Tyrosines and a tryptophan offer a binder broad surfaces to pack against, but at this site they lie among arginines, lysines and glutamates. The chemical problem is to cover the rings while leaving the charged groups with partners or access to water. The target is an RxLR effector protein from Phytophthora, and the starting design is an 86-residue minibinder with three helices.

Target sequence: MHGSFDLYAVELETFLRRVNVWSGIEDPIGARSSTSDTQFAMMDNIARGAILHGVPTADAELIGHEMNAHEMWTRFGNMQTKREYANYIFARQQLYANKYTHERNMNDWLREM

Starting binder: SSKKDEFIESADKQDLEVLDLIDTKDPKKSKKLIKEMEKEKKKLEKIVKKIDNSDKKKDPAYIDLKDYLKVDIDIIQKGIDILKNN

Computed backbone of the complex, before any changes:
């Protein structure tokens, strides 16, 4: 599931809405107040299982200990956002490292300013 | 150390702050960082315009520098968007 978190997120939400479980991720407080404890636990277990099924094992180990599916999904989403941002940072560092003239020309430019 | 090293270190510190705020979601720190990032973005955009308006705009060294600045501007904007939607 590495190439498209956005696609996975759409597929996961679509599936969980079809089985009427998505509200447990989207609004756990509201879902908990509108269901019995047993019904909420079943919704949560289904959502946790669906999340874990679709993520790499290493990521599953990181998020699987969260208290509920909402926290699992929030943490996984944060991890993916950080990875995407870090990829841009890495690309900038590679561009900088590959420019032969970086040190000399950048210093000249910065001095001009 | 050179101005090149200082520029790189400042950008690295900003990047780390964005990464931290993705997790912590502190609204006051996020608003402060967004303002700082918007200011830095405008500073870099002015430098790109100076290069484009100069007789150095076709010098390969200044083309390379402009390419780097545009990537940095894009990363700054992405960070701003992330923090605003956080």
């Amino acid at each position: 599931m590495h190439g498209s978190f956005d696609l996975y997120a759409v597929e996961l939400e679509t599936f969980l809405r079809r089985v009427n479980v998505w509200s447990g991720i989207e609004d756990p407080i509201g879902a908990r107040s509108s269901t019995s404890d047993t019904q909420f636990a079943m919704m949560d277990n289904i959502a946790r299982g669906a999340i874990l099924h679709g993520v790499p094992t290493a990521d599953a180990e990181l998020i699987g200990h969260e208290m509920n599916a909402h926290e699992m999904w929030t943490r996984f989403g944060n991890m993916q956002t950080k990875r995407e941002y870090a990829n841009y940072i890495f690309a900038r560092q590679q561009l900088y490292a590959n420019k032969y003239t970086h040190e000399r020309n950048m210093n000249d430019w910065l001095r001009e300013m | 150390s050179s101005k090149k090293d200082e520029f790189i270190e400042s950008a690295d510190k900003q990047d780390l702050e964005v990464l931290d705020l993705i997790d912590t979601k502190d609204p006051k720190k996020s608003k402060k960082l967004i303002k700082e990032m918007e200011k830095e973005k405008k500073k870099l955009e002015k430098i790109v315009k100076k290069i484009d308006n100069s007789d150095k705009k076709k010098d390969p060294a200044y083309i390379d520098l402009k390419d780097y600045l545009k990537v940095d501007i894009d990363i700054i904007q992405k960070g701003i968007d992330i923090l605003k939607n956080n």

Every structure and binding effect here comes from computation, with no measurement behind it. Each mutant is built on the incumbent, the best binder so far, and compared with it.

## Mutant 1: positions 68 and 78

Y68->E + K78->E, both in the binder's third helix, gives a predicted loss. Y68 lies against target R92 and Y96, whereas the glutamate leaves R92 and touches Y96 and K99. Position 78 still meets target Y88. Losing the ring may cost packing, though the charge reversal could also contribute.

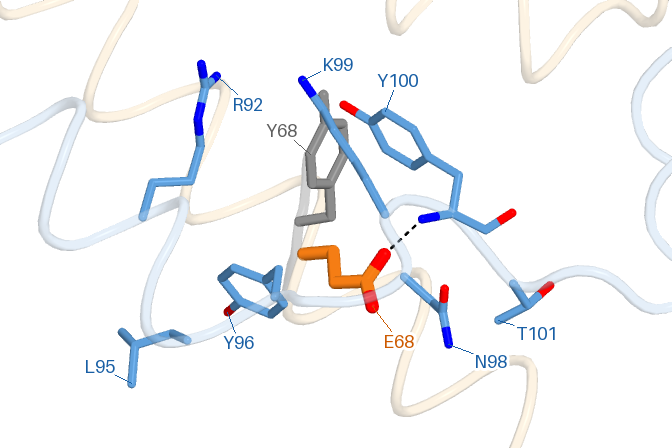
Y68->E near target R92, Y96 and K99, with the old side chain gray, the new one orange and target residues blue. Here and below, any dashes link polar atoms that lie close in one sampled model; the text follows the consensus of the predictions, so the two can differ.

## Mutant 2: positions 15, 23, 61 and 69

D15->R + D23->Y + A61->N + L69->F brings a large predicted loss, and no reliable binding arrangement emerges. In the incumbent, D15 and D23 form salt bridges with target R92 and K82, A61 touches target N105, and L69 has no consistent contact. Removing both acids and facing arginine with arginine is a plausible cause.

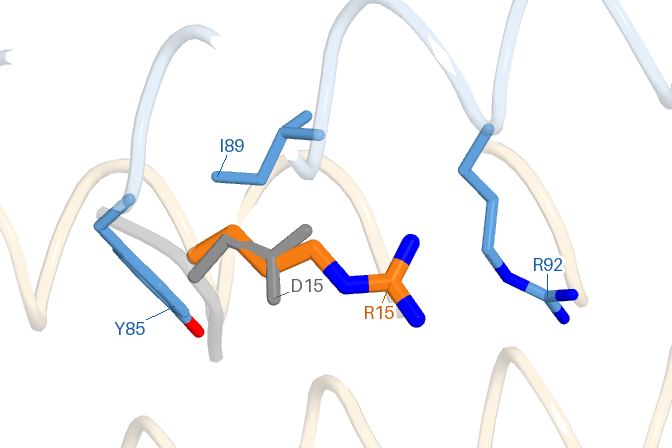
D15->R with target Y85, I89 and R92.

## Mutant 3: positions 8 and 12

I8->V + D12->N, in the first helix, is predicted to bind more tightly and becomes the incumbent. Valine keeps the packing on target Y96. D12 only grazes target R92 and Q93, while asparagine hydrogen-bonds to R92. Binder D5 also replaces K4 as Y96's hydrogen-bond partner. The gain may reflect a better local fit, and belongs to the pair.

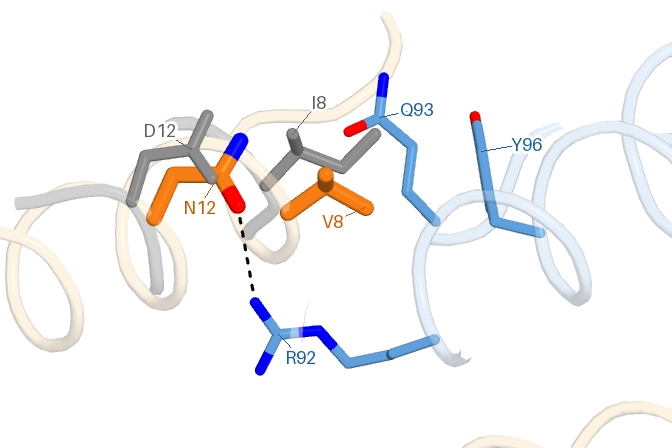
I8->V + D12->N with target R92, Q93 and Y96.

## Mutant 4: positions 5, 8, 18 and 78

With D5->S + V8->A + V18->I + K78->M, predicted affinity is much lower. The smaller residues at 5 and 8 both let go of target Y96. I18 stays on target Y85, and M78 adds Y85 to its contact with Y88. The binder shifts and loses N12's hydrogen bond to target R92, perhaps because its hold on Y96 has loosened.

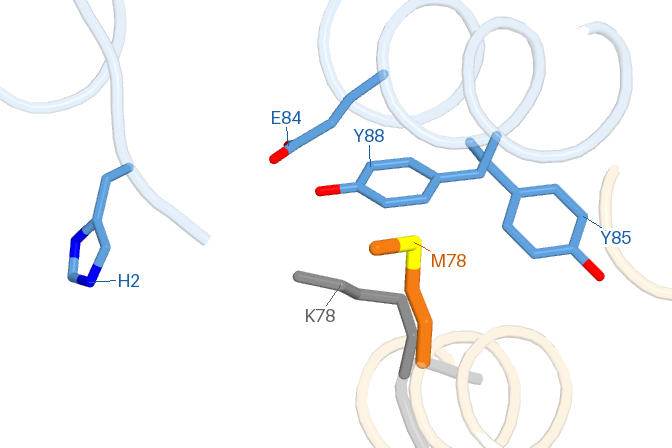
K78->M with target E84, Y85 and Y88.

## Mutant 5: positions 61 and 79

A61->R + G79->V produces a large predicted loss. Arginine touches target W109, as alanine does, and valine presses on target Y85, which glycine only skims. The binder moves, and D5 parts from target Y96. The added bulk may force this repositioning.

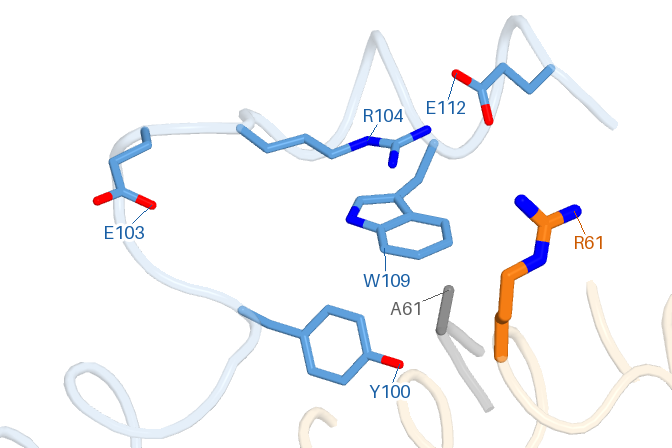
A61->R with target E103, R104 and W109.

## Mutant 6: positions 4, 25, 71 and 75

K4->L + K25->P + V71->S + I75->T yields a predicted gain, and all four mutations enter the incumbent. Leucine adds packing on target Y96 and T101 while keeping the backbone hydrogen bond to N107. Proline, in a loop, gives up lysine's hydrogen bond to target N78.

In the third helix, S71 and T75 trade some hydrophobic contact for hydrogen bonds to the backbone of target R92 and Y88, respectively. Small hydroxyl-bearing residues can sit close to a backbone, which may suit this stretch. Binder S1 and S2 also engage target R111 and N107. No single mutation can take the credit.

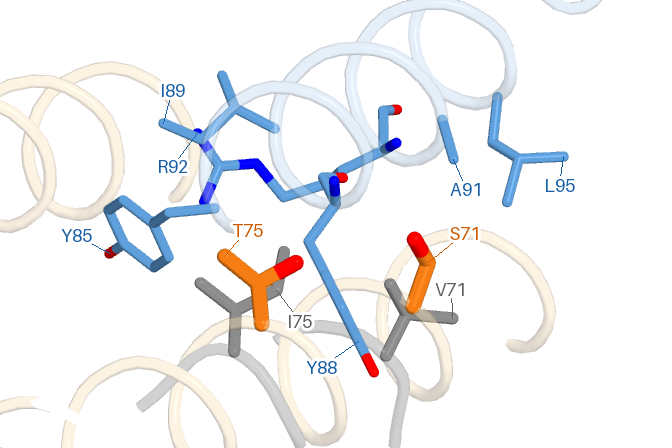
V71->S + I75->T with target Y85, Y88, R92 and L95.

## Mutant 7: positions 2, 4, 68 and 71

S2->K + L4->A + Y68->F + S71->A is predicted to bind more weakly. Lysine loses serine's hydrogen bond to target N107, and A4 touches target M106 and L110 instead of Y96 and T101. A71 lacks the hydroxyl that bonds to target R92's backbone. F68 preserves the packing on R92 and Y96, so the other changes look likelier causes.

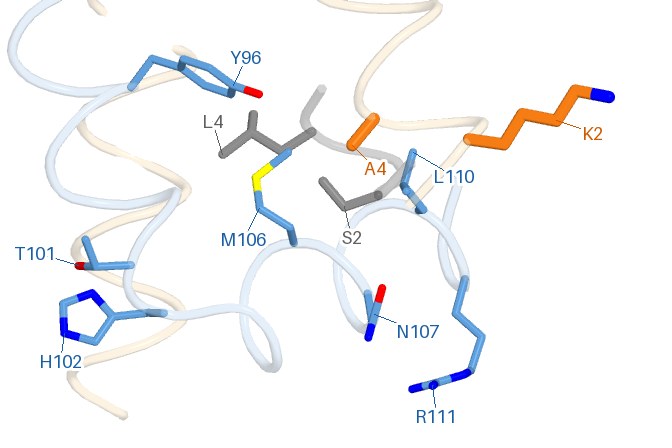
S2->K + L4->A with target Y96, T101, N107 and L110.

## Mutant 8: positions 4 and 71

L4->A + S71->A alone also gives a predicted loss. A4 keeps target T101 but loses Y96 and the backbone bond to N107, while A71 touches target R92 without hydrogen bonding. This pair is enough to lower predicted affinity, though the shares of leucine's bulk and serine's hydroxyl remain unresolved.

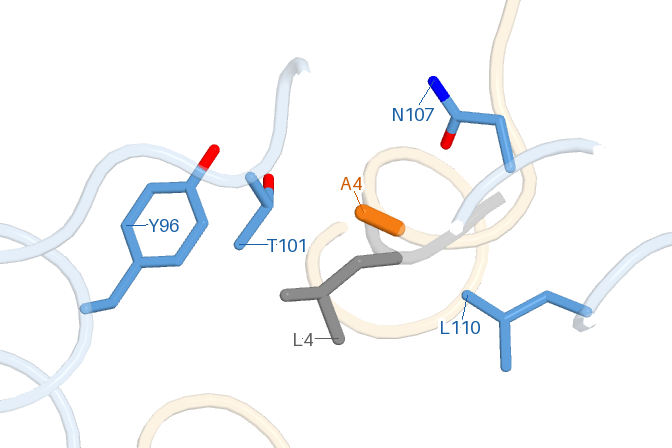
L4->A with target Y96, T101 and N107.

## Mutant 9: positions 3 and 82

For K3->M + I82->R, the predicted loss is large. Methionine removes a positive charge near target R111 and stays on L110. Arginine at 82 forms a salt bridge with target E84 but gives up isoleucine's packing on Y85. Binder L4 and F7 also lose contacts. The electrostatics look better, yet apparently cannot repay the lost packing.

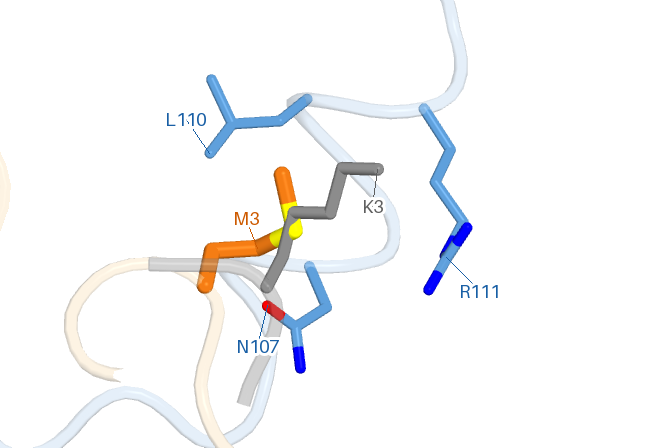
K3->M with target N107, L110 and R111.

## Mutant 10: positions 19 and 47

Predicted affinity is lower with L19->K + I47->L. Lysine keeps target Y85 but leaves target K82, whose charge may repel it. In the second helix, leucine retains target L110 and exchanges W109 for M113. Even an isomer can pack differently, and either change could be responsible.

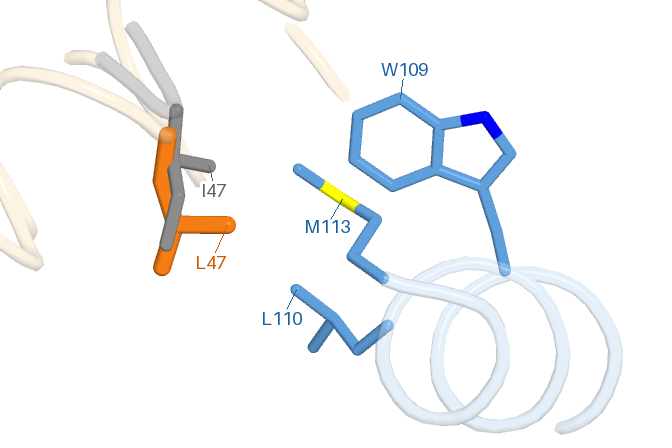
I47->L with target W109, L110 and M113.

## Mutant 11: positions 3 and 75

K3->R + T75->D leads to a large predicted loss. Arginine hydrogen-bonds to target L110's backbone, and the bond to N107 disappears. Aspartate gains a salt bridge with target R92 but loses threonine's packing on Y85 and its bond to Y88's backbone. Stripping water from a carboxylate beside these rings may cost more than the bridge returns.

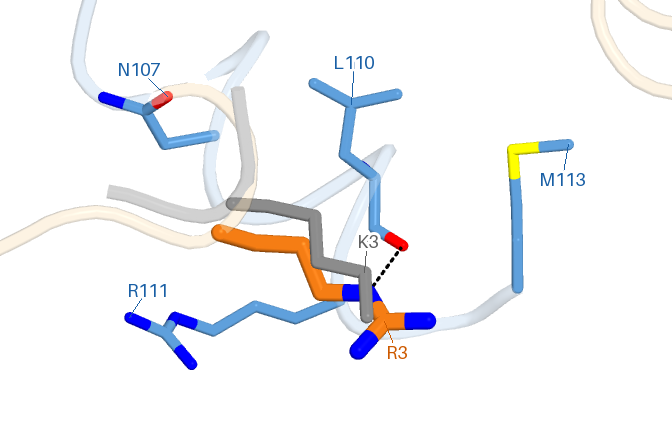
K3->R with target N107, L110 and R111.

## Mutant 12: positions 19 and 22

L19->Y + I22->M leaves predicted affinity about the same, so the incumbent stays. Tyrosine keeps leucine's contacts, reaches target I89 and hydrogen-bonds to the backbone of target K82 and A86. Methionine trades target N78 and T81 for Y85, and binder T75 loses its bond to target Y88. The changes may simply cancel.

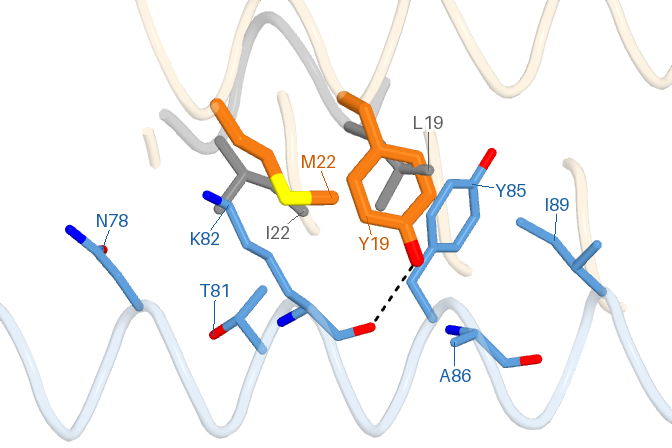
L19->Y + I22->M with target T81, K82, Y85 and A86.

## Mutant 13: positions 65 and 78

L65->H + K78->E is predicted to bind more weakly. Leucine spans target M106, W109 and L110, while the more polar histidine retains only M106. In this incumbent K78 forms a salt bridge with target E84, so glutamate swaps attraction for like charges. Both effects plausibly hurt.

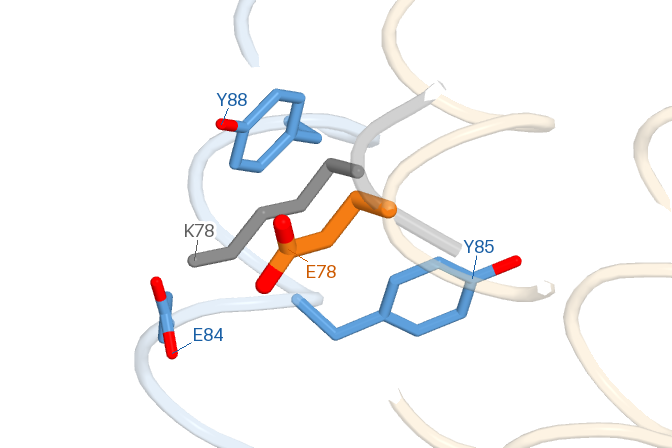
K78->E with target E84, Y85 and Y88.

## Mutant 14: positions 64 and 72

The result of D64->L + D72->S is a predicted loss. D64 rests on target N98 and Y100 and hydrogen-bonds to Y100's backbone, whereas leucine hardly reaches that loop. Serine still touches target R92 but cannot form D72's salt bridge. Both acids appear to supply useful polar contacts.

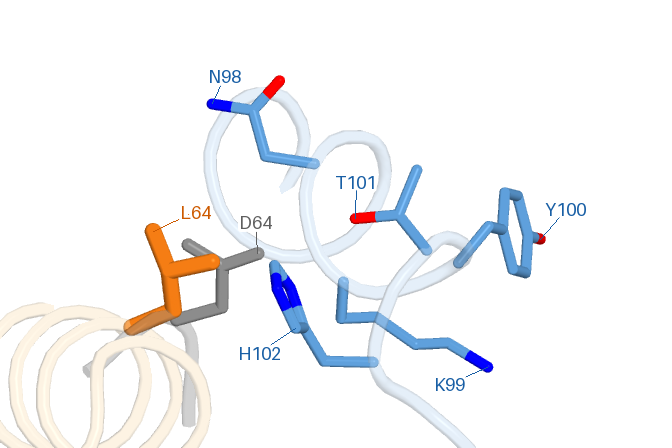
D64->L with target N98, Y100 and H102.

## Mutant 15: positions 50, 64, 79 and 82

K50->E + D64->E + G79->V + I82->R gives a large predicted loss, with no dependable model of the complex. In the incumbent, K50 lies on target W109 and M113, D64 holds the target's loop, and G79 and I82 sit by target Y85. The mutations at 79 and 82 each appeared in an earlier large predicted loss, making them suspects, though neither is tested alone.

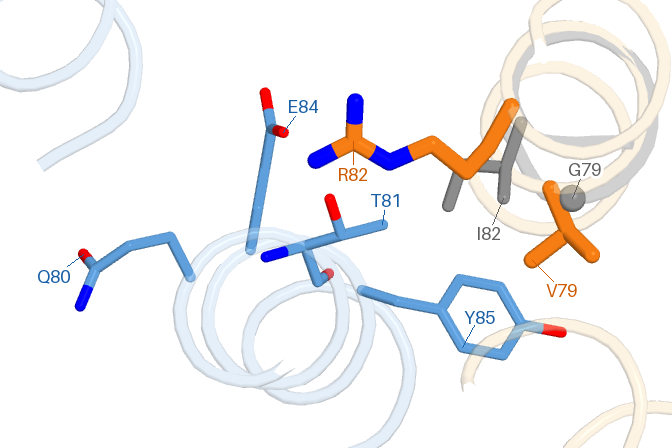
G79->V + I82->R laid onto the incumbent's pose, with target T81, E84 and Y85.

## Mutant 16: positions 3 and 72

With K3->Q + D72->N, predicted affinity is lower. Glutamine keeps target L110 and bonds to R111's backbone instead of N107, while binder E6 loses its salt bridge with R111. Asparagine touches target R92 without a salt bridge. As with serine, the missing charge at 72 may matter.

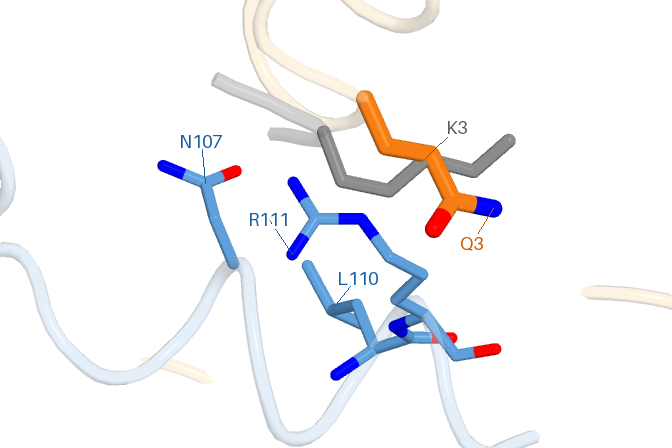
K3->Q with target N107, L110 and R111.

## What the target asks of a binder

The best design is mutant 6, carrying K4->L + I8->V + D12->N + K25->P + V71->S + I75->T. It is predicted to bind much more tightly than the starting design, with a confidently modelled interface.

Final binder: SSKLDEFVESANKQDLEVLDLIDTPDPKKSKKLIKEMEKEKKKLEKIVKKIDNSDKKKDPAYIDLKDYLKSDIDTIQKGIDILKNN

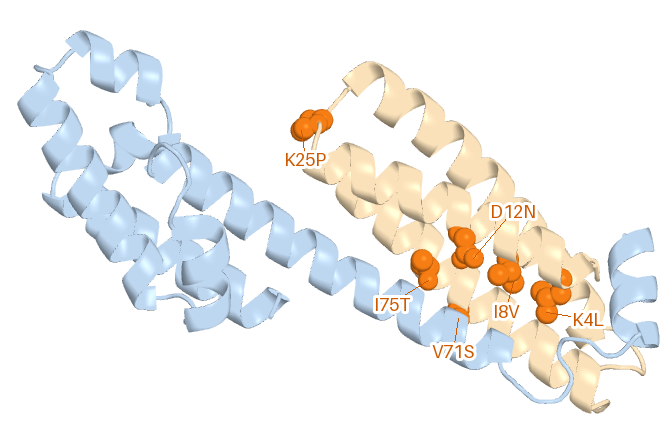
The final complex, with the target pale blue, the binder pale orange and side chains that differ from the start as orange spheres.

Because mutations came in groups, preferences at individual positions are inferences. The predictions favor surrounding target R92 with acids at binder positions 15 and 72, asparagine at 12 and an aromatic ring at 68. Small hydroxyl-bearing residues at 71 and 75 reach the target's backbone. Binder D23 and K78 complement target K82 and E84, and D64 holds the loop at target Y100.

Around these polar contacts, the predictions favor hydrophobic packing: binder L4 and V8 on target Y96, binder V18, L19 and I82 on target Y85, and binder I47 and L65 on target W109 and L110. Positions 19 and 22 tolerate tyrosine and methionine together.

The changes to avoid are shrinking the residues on target Y96, adding bulk at binder position 79, removing the acids facing target R92, and trading packing on target Y85 for a salt bridge. Binder K3 is also worth keeping despite its nearness to target R111, since every mutant that replaces it is predicted to bind more weakly.